Side-chain replacements in a minibinder against a Corynebacterium DUF4259 protein

The target was a DUF4259 domain-containing protein from Corynebacterium. Its site was a mostly helical surface where nonpolar side chains lay among many acidic ones.

Target sequence: MSTWDDTVFADENNVDFLVECDELDERDLVRALQDACTVALNHATPGDADHTTGLCAATVAAIWAGAPFTSAEVADDHPLIRSHIGACPDSFQEVALQVLDGHLDATGEDAPDGLETYVEALS

Starting 66-residue binder: SSKLERFQDAFPKIAKKRGELGEKFMKVLYAFRSGELDLAFFMIKARKYGKQDEEIKRLLEEYLRQ

In silico complex, binder last:
Amino acid sequence: MSTWDDTVFADENNVDFLVECDELDERDLVRALQDACTVALNHATPGDADHTTGLCAATVAAIWAGAPFTSAEVADDHPLIRSHIGACPDSFQEVALQVLDGHLDATGEDAPDGLETYVEALS
Amino acid sequence: SSKLERFQDAFPKIAKKRGELGEKFMKVLYAFRSGELDLAFFMIKARKYGKQDEEIKRLLEEYLRQ
């Protein structure tokens, strides 16, 4: 069974999203990650690529908020994953919590290993 | 600005013909037009949906050429 960060960052749609985000300056990066979460909450259905990308962005927020992660190669490929550790903006953290907590609630007993830790980091 | 507006305005007519894909992009487009989403994220989604739909791709390429 894969850990949450391994699963979410390996998704092909999320790899493509991270590549796009690599091109953004700091202001646009933070807002794009927050917007991905907003879409997942308000405009996407669980299972949709747009919802999955919101899970990816929310996981980045959790890492910035201090969650431990094992995806070192992904973080080396996408410096944004480590760029704001200790400095997650409050509005981004708040929406990211809603995304991951909602996903945890929806998966129930089937929740992937480690997802709860990421939710706790945003709390 | 005017060119971005024409791109945004043309897409709903095309999206209605594309079924579920168009409906998903329309939600993102309306969220962007309402101010909920920023341009940087909208452009990421426009490029993604353009990979899946030649008409969206053509319109996006036309916009980017200026």

Every structure and binding outcome described here was computed rather than measured. Target residues are labelled as such, and all others belong to the binder, which initially met the target through helix 2, helix 3 and the loop between them. Each design was made from the best design so far.

1. F11L+K45A replaced Phe11 in helix 1, which had no steady target contact, and Lys45 in helix 3, which formed a salt bridge with target Asp50. The model indicated a stronger interface, and both replacements were carried forward. Neither new residue made steady contact, but Lys48 took over the bridge. Removing competition between the lysines may have helped, although neither replacement was tested alone.

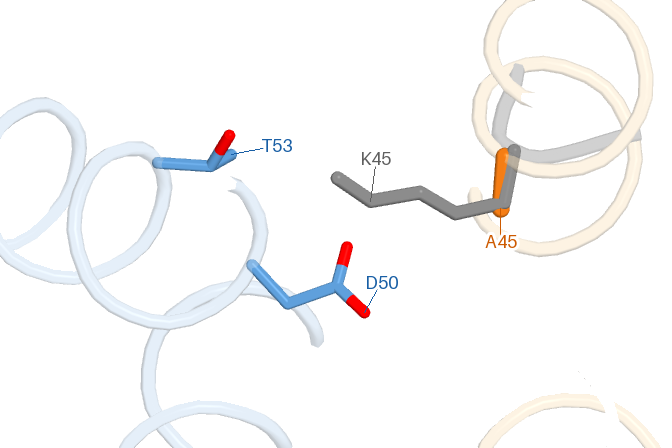
K45A near target Asp50 and Thr53, with the old side chain gray, the new one orange and target residues blue. Dashes in these pictures mark polar contacts in a single prediction; the description keeps to bonds found in a majority of the models.

2. V28F+F41Y altered Val28 in helix 2, which grazed target Val39 and Asp50, and Phe41 in helix 3, which lay against target Phe17, Ala32, Asp35, Ala36 and Val39. The variant was predicted to engage the target less strongly than design 1. Phe28 made closer contact, while Tyr41 lost target Phe17 and Ala32, and Lys27 lost target His43. Added bulk or a poorly accommodated hydroxyl may have shifted the binder.

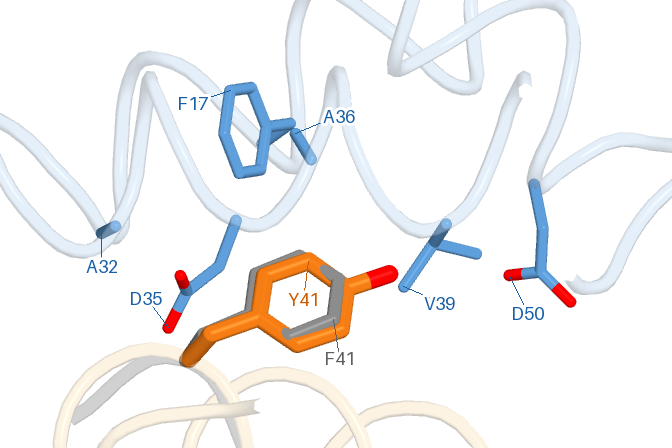
F41Y with target Phe17, Ala32, Asp35, Ala36 and Val39.

3. D38A+F41L changed Phe41 and loop residue Asp38, which touched target Arg31, lay near the like-charged target Asp28 and made a backbone hydrogen bond to target Asp35. With these installed, the binder was expected to equal design 1, which was retained. Ala38 kept the packing and backbone bond. Leu41 still met target Ala32, Asp35 and Ala36, suggesting that a smaller nonpolar residue could suffice.

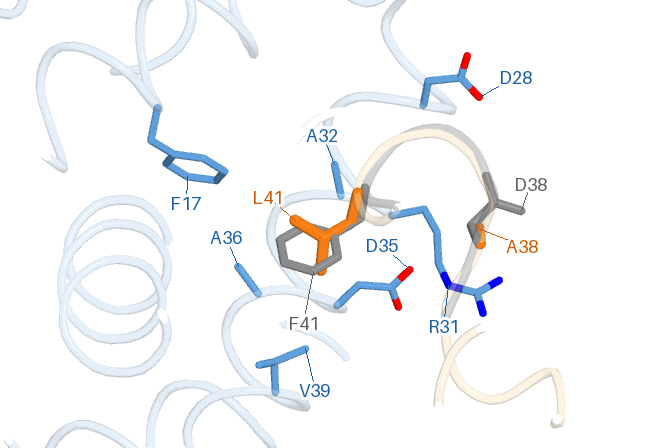
F41L and D38A with target Phe17, Arg31, Ala32 and Asp35.

4. D38L+I44L replaced Asp38 and, in helix 3, Ile44, which rested on target Phe17 and Glu20. Benchmarked against design 1, the variant ranked far lower for predicted binding. No reliable bound arrangement emerged, so contacts could not explain the loss or assign it to either leucine.

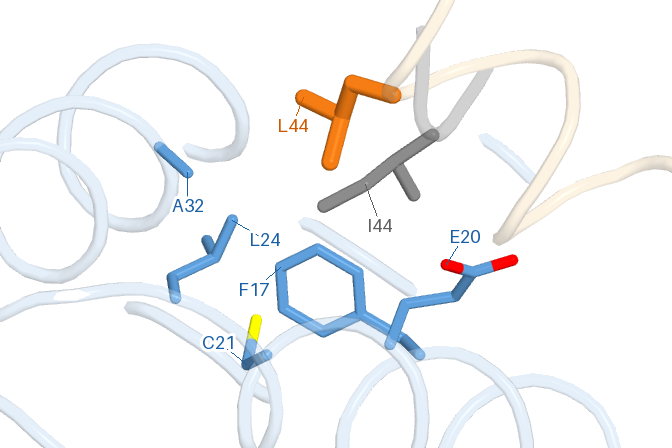
I44L laid onto the earlier design's pose, with target Phe17, Glu20 and Leu24.

5. I44R+K48I changed Ile44 together with Lys48, the helix 3 partner of target Asp50. The model indicated a greatly weakened interface and could not place the binder confidently. Putting a charge beside target Phe17 while removing a salt bridge was a plausible cause.

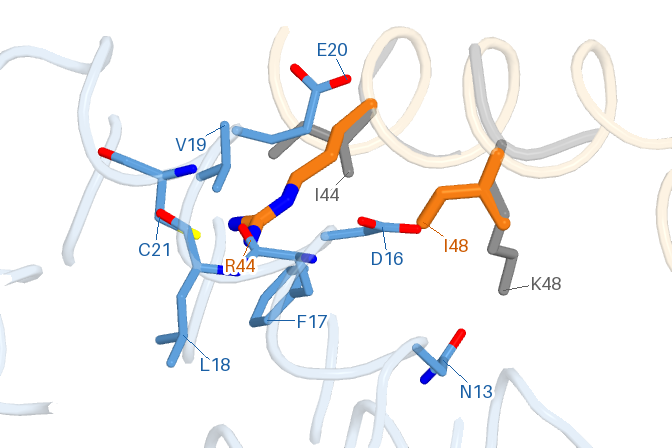
I44R and K48I laid onto the earlier design's pose, with target Asn13, Phe17 and Glu20.

6. A31Y+F41I replaced Ala31 in helix 2, which touched target His43, and the extensively packed Phe41. The variant was predicted to engage far less strongly than design 1, and its placement was uncertain. Tyrosine may have crowded the histidine, or β-branched isoleucine may have fitted poorly where leucine had been tolerated.

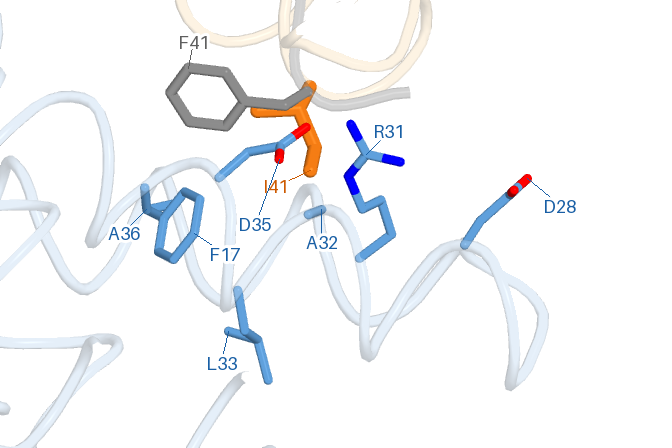
F41I laid onto the earlier design's pose, with target Phe17, Ala32 and Ala36.

7. D9E+D38E lengthened Asp9 in helix 1, which lacked steady contacts, and Asp38 beside target Arg31. With both installed, the binder was expected to be about equivalent, and design 1 was kept. Glu9 remained free of the target. Glu38 preserved the backbone bond and gained a salt bridge to target Arg31, perhaps too exposed to water to add much.

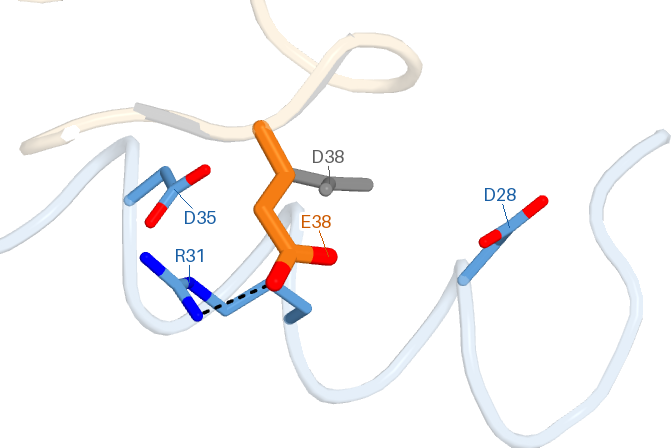
D38E with target Asp28, Arg31 and Asp35.

8. E36S+I44Y changed Ile44 and loop residue Glu36, which contacted target Thr38 and hydrogen-bonded to target Asn42, His43 and, through the backbone, Arg31. Against design 1, the variant ranked far lower for computed binding. Ser36 only brushed target Asp35 and Thr38, whereas Tyr44 kept isoleucine's partners. The lost hydrogen bonds probably mattered, though tyrosine's bulk could also have contributed.

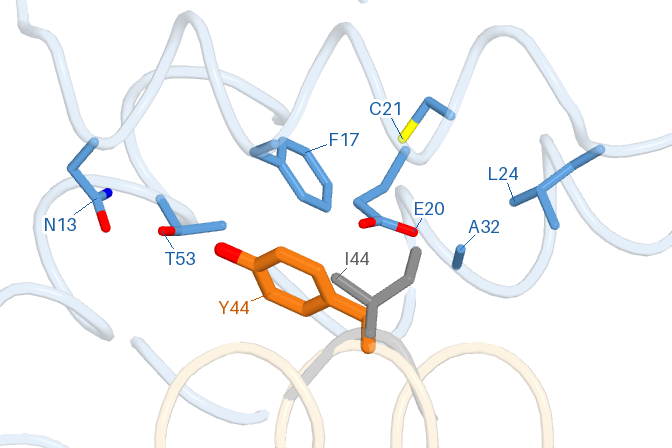
I44Y with target Phe17, Glu20, Cys21 and Leu24.

9. P12E+A45Q replaced Pro12 in helix 1 and Ala45 in helix 3, neither in steady contact with the target. The model indicated a much stronger interface, and this became the best design so far. Gln45 hydrogen-bonded to target Asp50 in place of Tyr49, and Lys48 gained a bond to target Asn13. Glu12 made no steady contact, but removing proline may have stabilized helix 1, so the credit could not be apportioned.

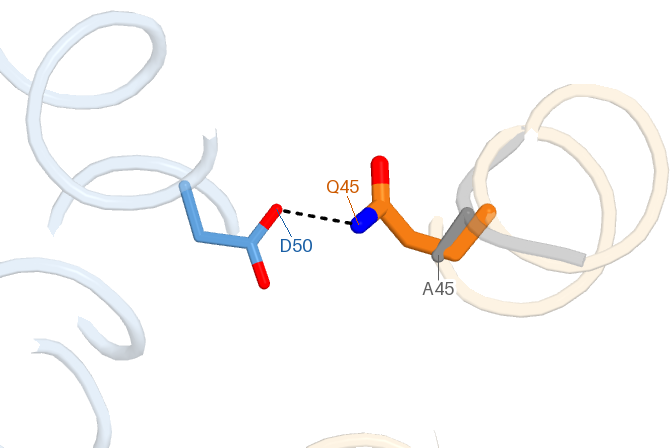
A45Q with target Asp50.

10. K27R+D38E altered Lys27 in helix 2, which leaned on target His43, and Asp38, which now formed a salt bridge with target Arg27. The variant was predicted to engage about as strongly as design 9 and was not adopted. The new arginine kept the histidine contact. Glu38 added a bridge to target Arg31 but stayed near target Asp28, where repulsion may have limited any benefit.

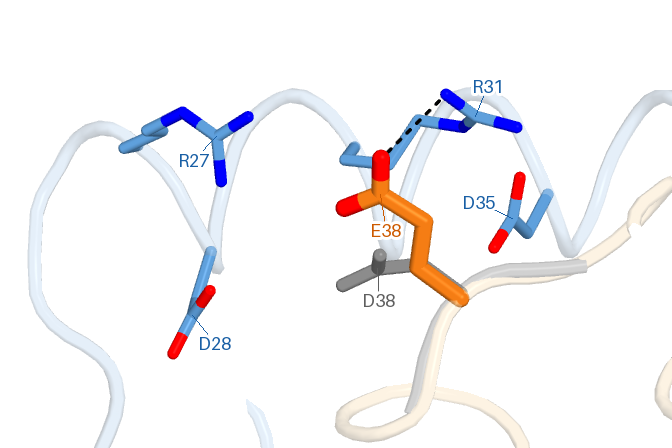
D38E with target Arg27, Asp28, Arg31 and Asp35.

11. M26L+D38E paired the same loop replacement with one at Met26, a helix 2 residue without steady contacts. The resulting binder was expected to match design 9, which was retained. Leu26 stayed off the interface, and Glu38 again bridged target Arg27 and Arg31, suggesting that the extra charge pair was worth little.

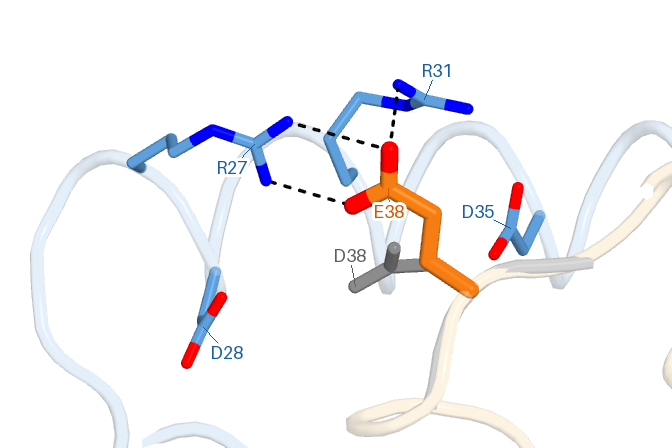
D38E beside target Arg27, Asp28, Arg31 and Asp35.

12. V28Y+Q45Y replaced Val28, which lightly touched target Val39 and Asp50, and Gln45, which hydrogen-bonded to that aspartate. Benchmarked against design 9, the variant ranked lower for predicted binding. Tyr28 packed against target Val39 and His43 and bonded to target Asp50, which Tyr45 scarcely reached. Ala31 lost target His43 and Glu36 lost its backbone bond, so the rings may have displaced neighboring contacts.

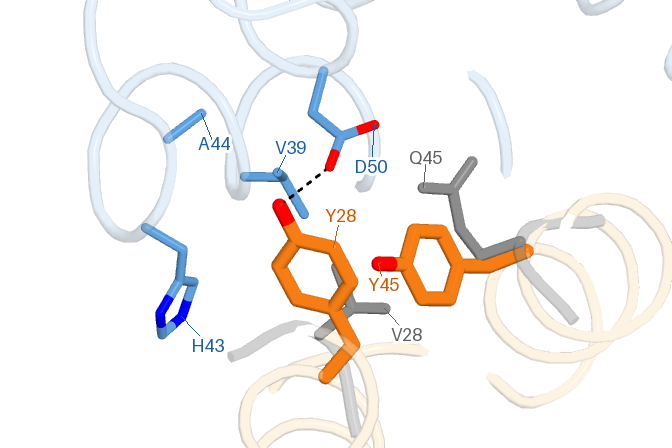
V28Y and Q45Y with target Val39, His43 and Asp50.

13. K3R+Y30R changed Lys3 in helix 1 and Tyr30 in helix 2, both without steady target contacts. The modelled interface remained about as strong, and design 9 was kept. Neither arginine engaged the target, which probably explained the indifference.

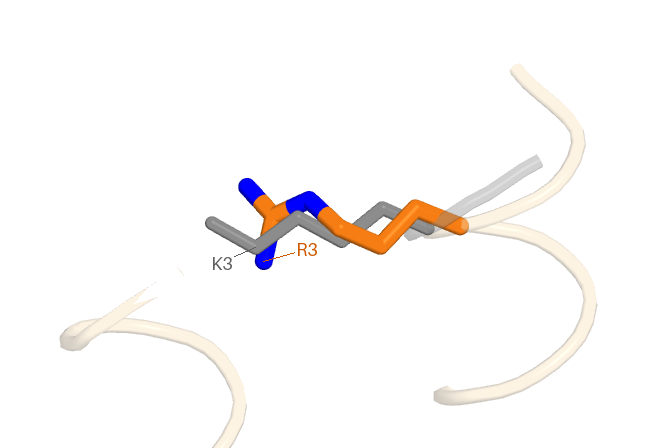
K3R, with no target residue close enough to be drawn.

14. K27R+D38S replaced Lys27, against target His43, and Asp38, bridged to target Arg27. The variant was predicted to engage about as strongly as design 9 and was not carried forward. The histidine contact persisted. Ser38 lost the bridge but added a hydrogen bond to target Asp35 beside the backbone one, consistent with this position relying mainly on its backbone.

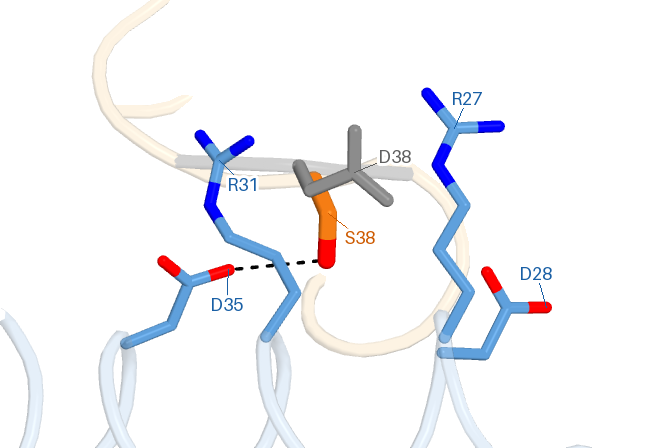
D38S with target Arg27, Asp28, Arg31 and Asp35.

15. K27N+I44W altered Lys27, on target His43, and Ile44, on target Phe17 and Glu20. With these installed, the binder was expected to be far inferior to design 9. Asn27 lost its contact, and although Trp44 kept both partners, Arg47 no longer packed against target Glu20. Shorter reach at position 27 and crowding at 44 were both possible causes.

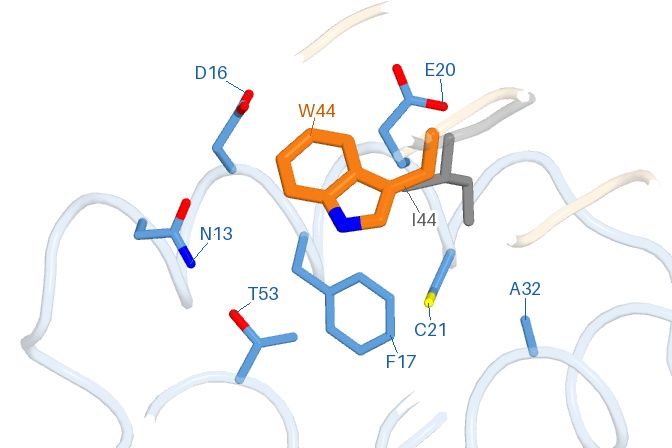
I44W with target Asp16, Phe17, Glu20 and Cys21.

16. I44N+K48R changed Ile44 and Lys48, which bonded to target Asn13 and Asp50. Against design 9, the variant ranked far lower for computed binding. Asn44 lost target Phe17, while Arg48 left target Asp50 and contacted target Asn13, Phe17, Glu20 and Thr53. These contacts apparently could not make up for the lost nonpolar packing and salt bridge.

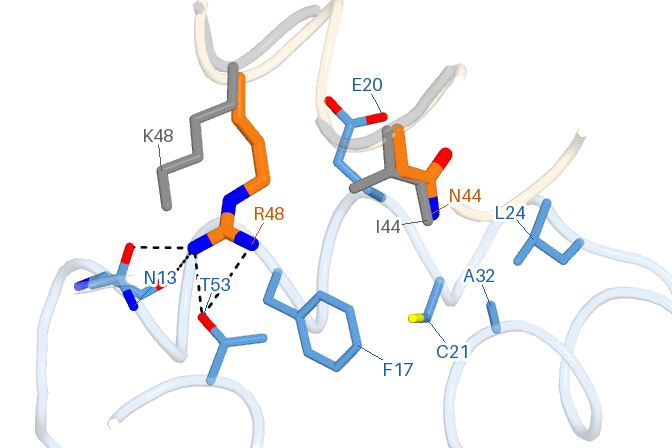
K48R and I44N with target Asn13, Phe17, Glu20 and Thr53.

17. F41N+Q45F replaced Phe41, on the target's nonpolar patch, and Gln45, bonded to target Asp50. The model indicated a far weaker interface than in design 9 and gave no dependable pose. A polar amide on the patch and a nonpolar ring beside the aspartate were both likely mismatches.

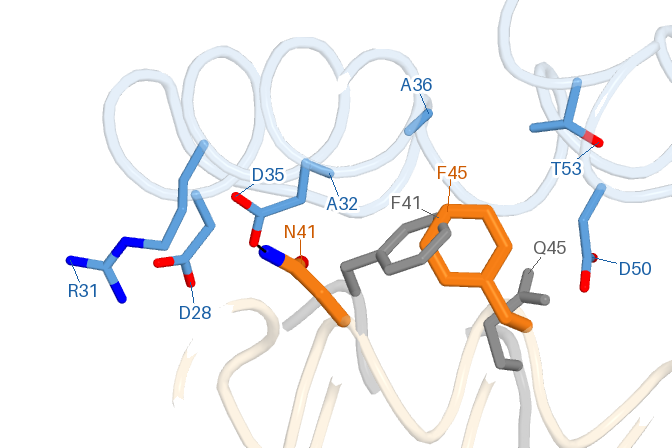
F41N and Q45F with target Ala32, Asp35, Ala36 and Asp50.

18. R47K+K48T altered Arg47 in helix 3, which packed against and bridged target Glu20, and Lys48, bonded to target Asn13 and Asp50. The variant was predicted to engage about as strongly as design 9 and was not adopted. Lys47 kept the salt bridge while Thr48 made no steady contact, suggesting that the bonds of Lys48 were dispensable here.

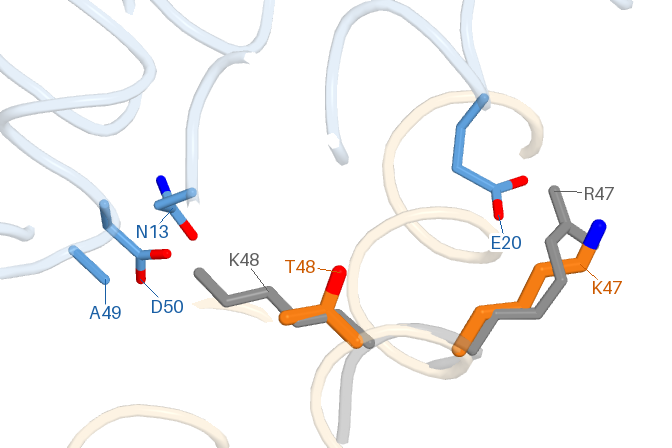
K48T and R47K with target Asn13, Glu20 and Asp50.

The best design overall was design 9, F11L+P12E+K45Q relative to the start, which it far outranked for predicted binding.

Final sequence: SSKLERFQDALEKIAKKRGELGEKFMKVLYAFRSGELDLAFFMIQARKYGKQDEEIKRLLEEYLRQ

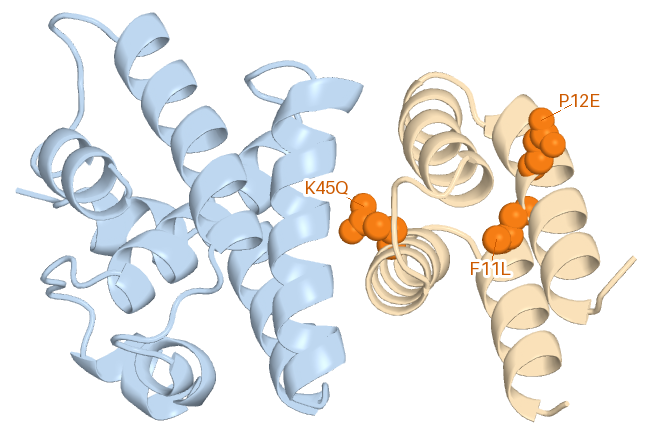
The final complex, with the target pale blue, the binder pale orange and side chains differing from the start as orange spheres.

The predictions favored a nonpolar center, with Phe41 (or leucine) over target Ala32 and Ala36 and Ile44 against target Phe17. Every design replacing Ile44 fared far worse, though each carried a second replacement. Around this center they favored Glu36 bonding to target Asn42 and His43, neutral Gln45 at target Asp50, long basic residues at 27 and 47, and a helix 1 without proline. Position 38 tolerated alanine, serine and glutamate, and extra salt bridges there brought no evident gain. On the evidence of paired replacements, the predictions disfavored aromatic rings at 28, 31, 44 and 45, shortening at 36, and polar or β-branched residues at 41.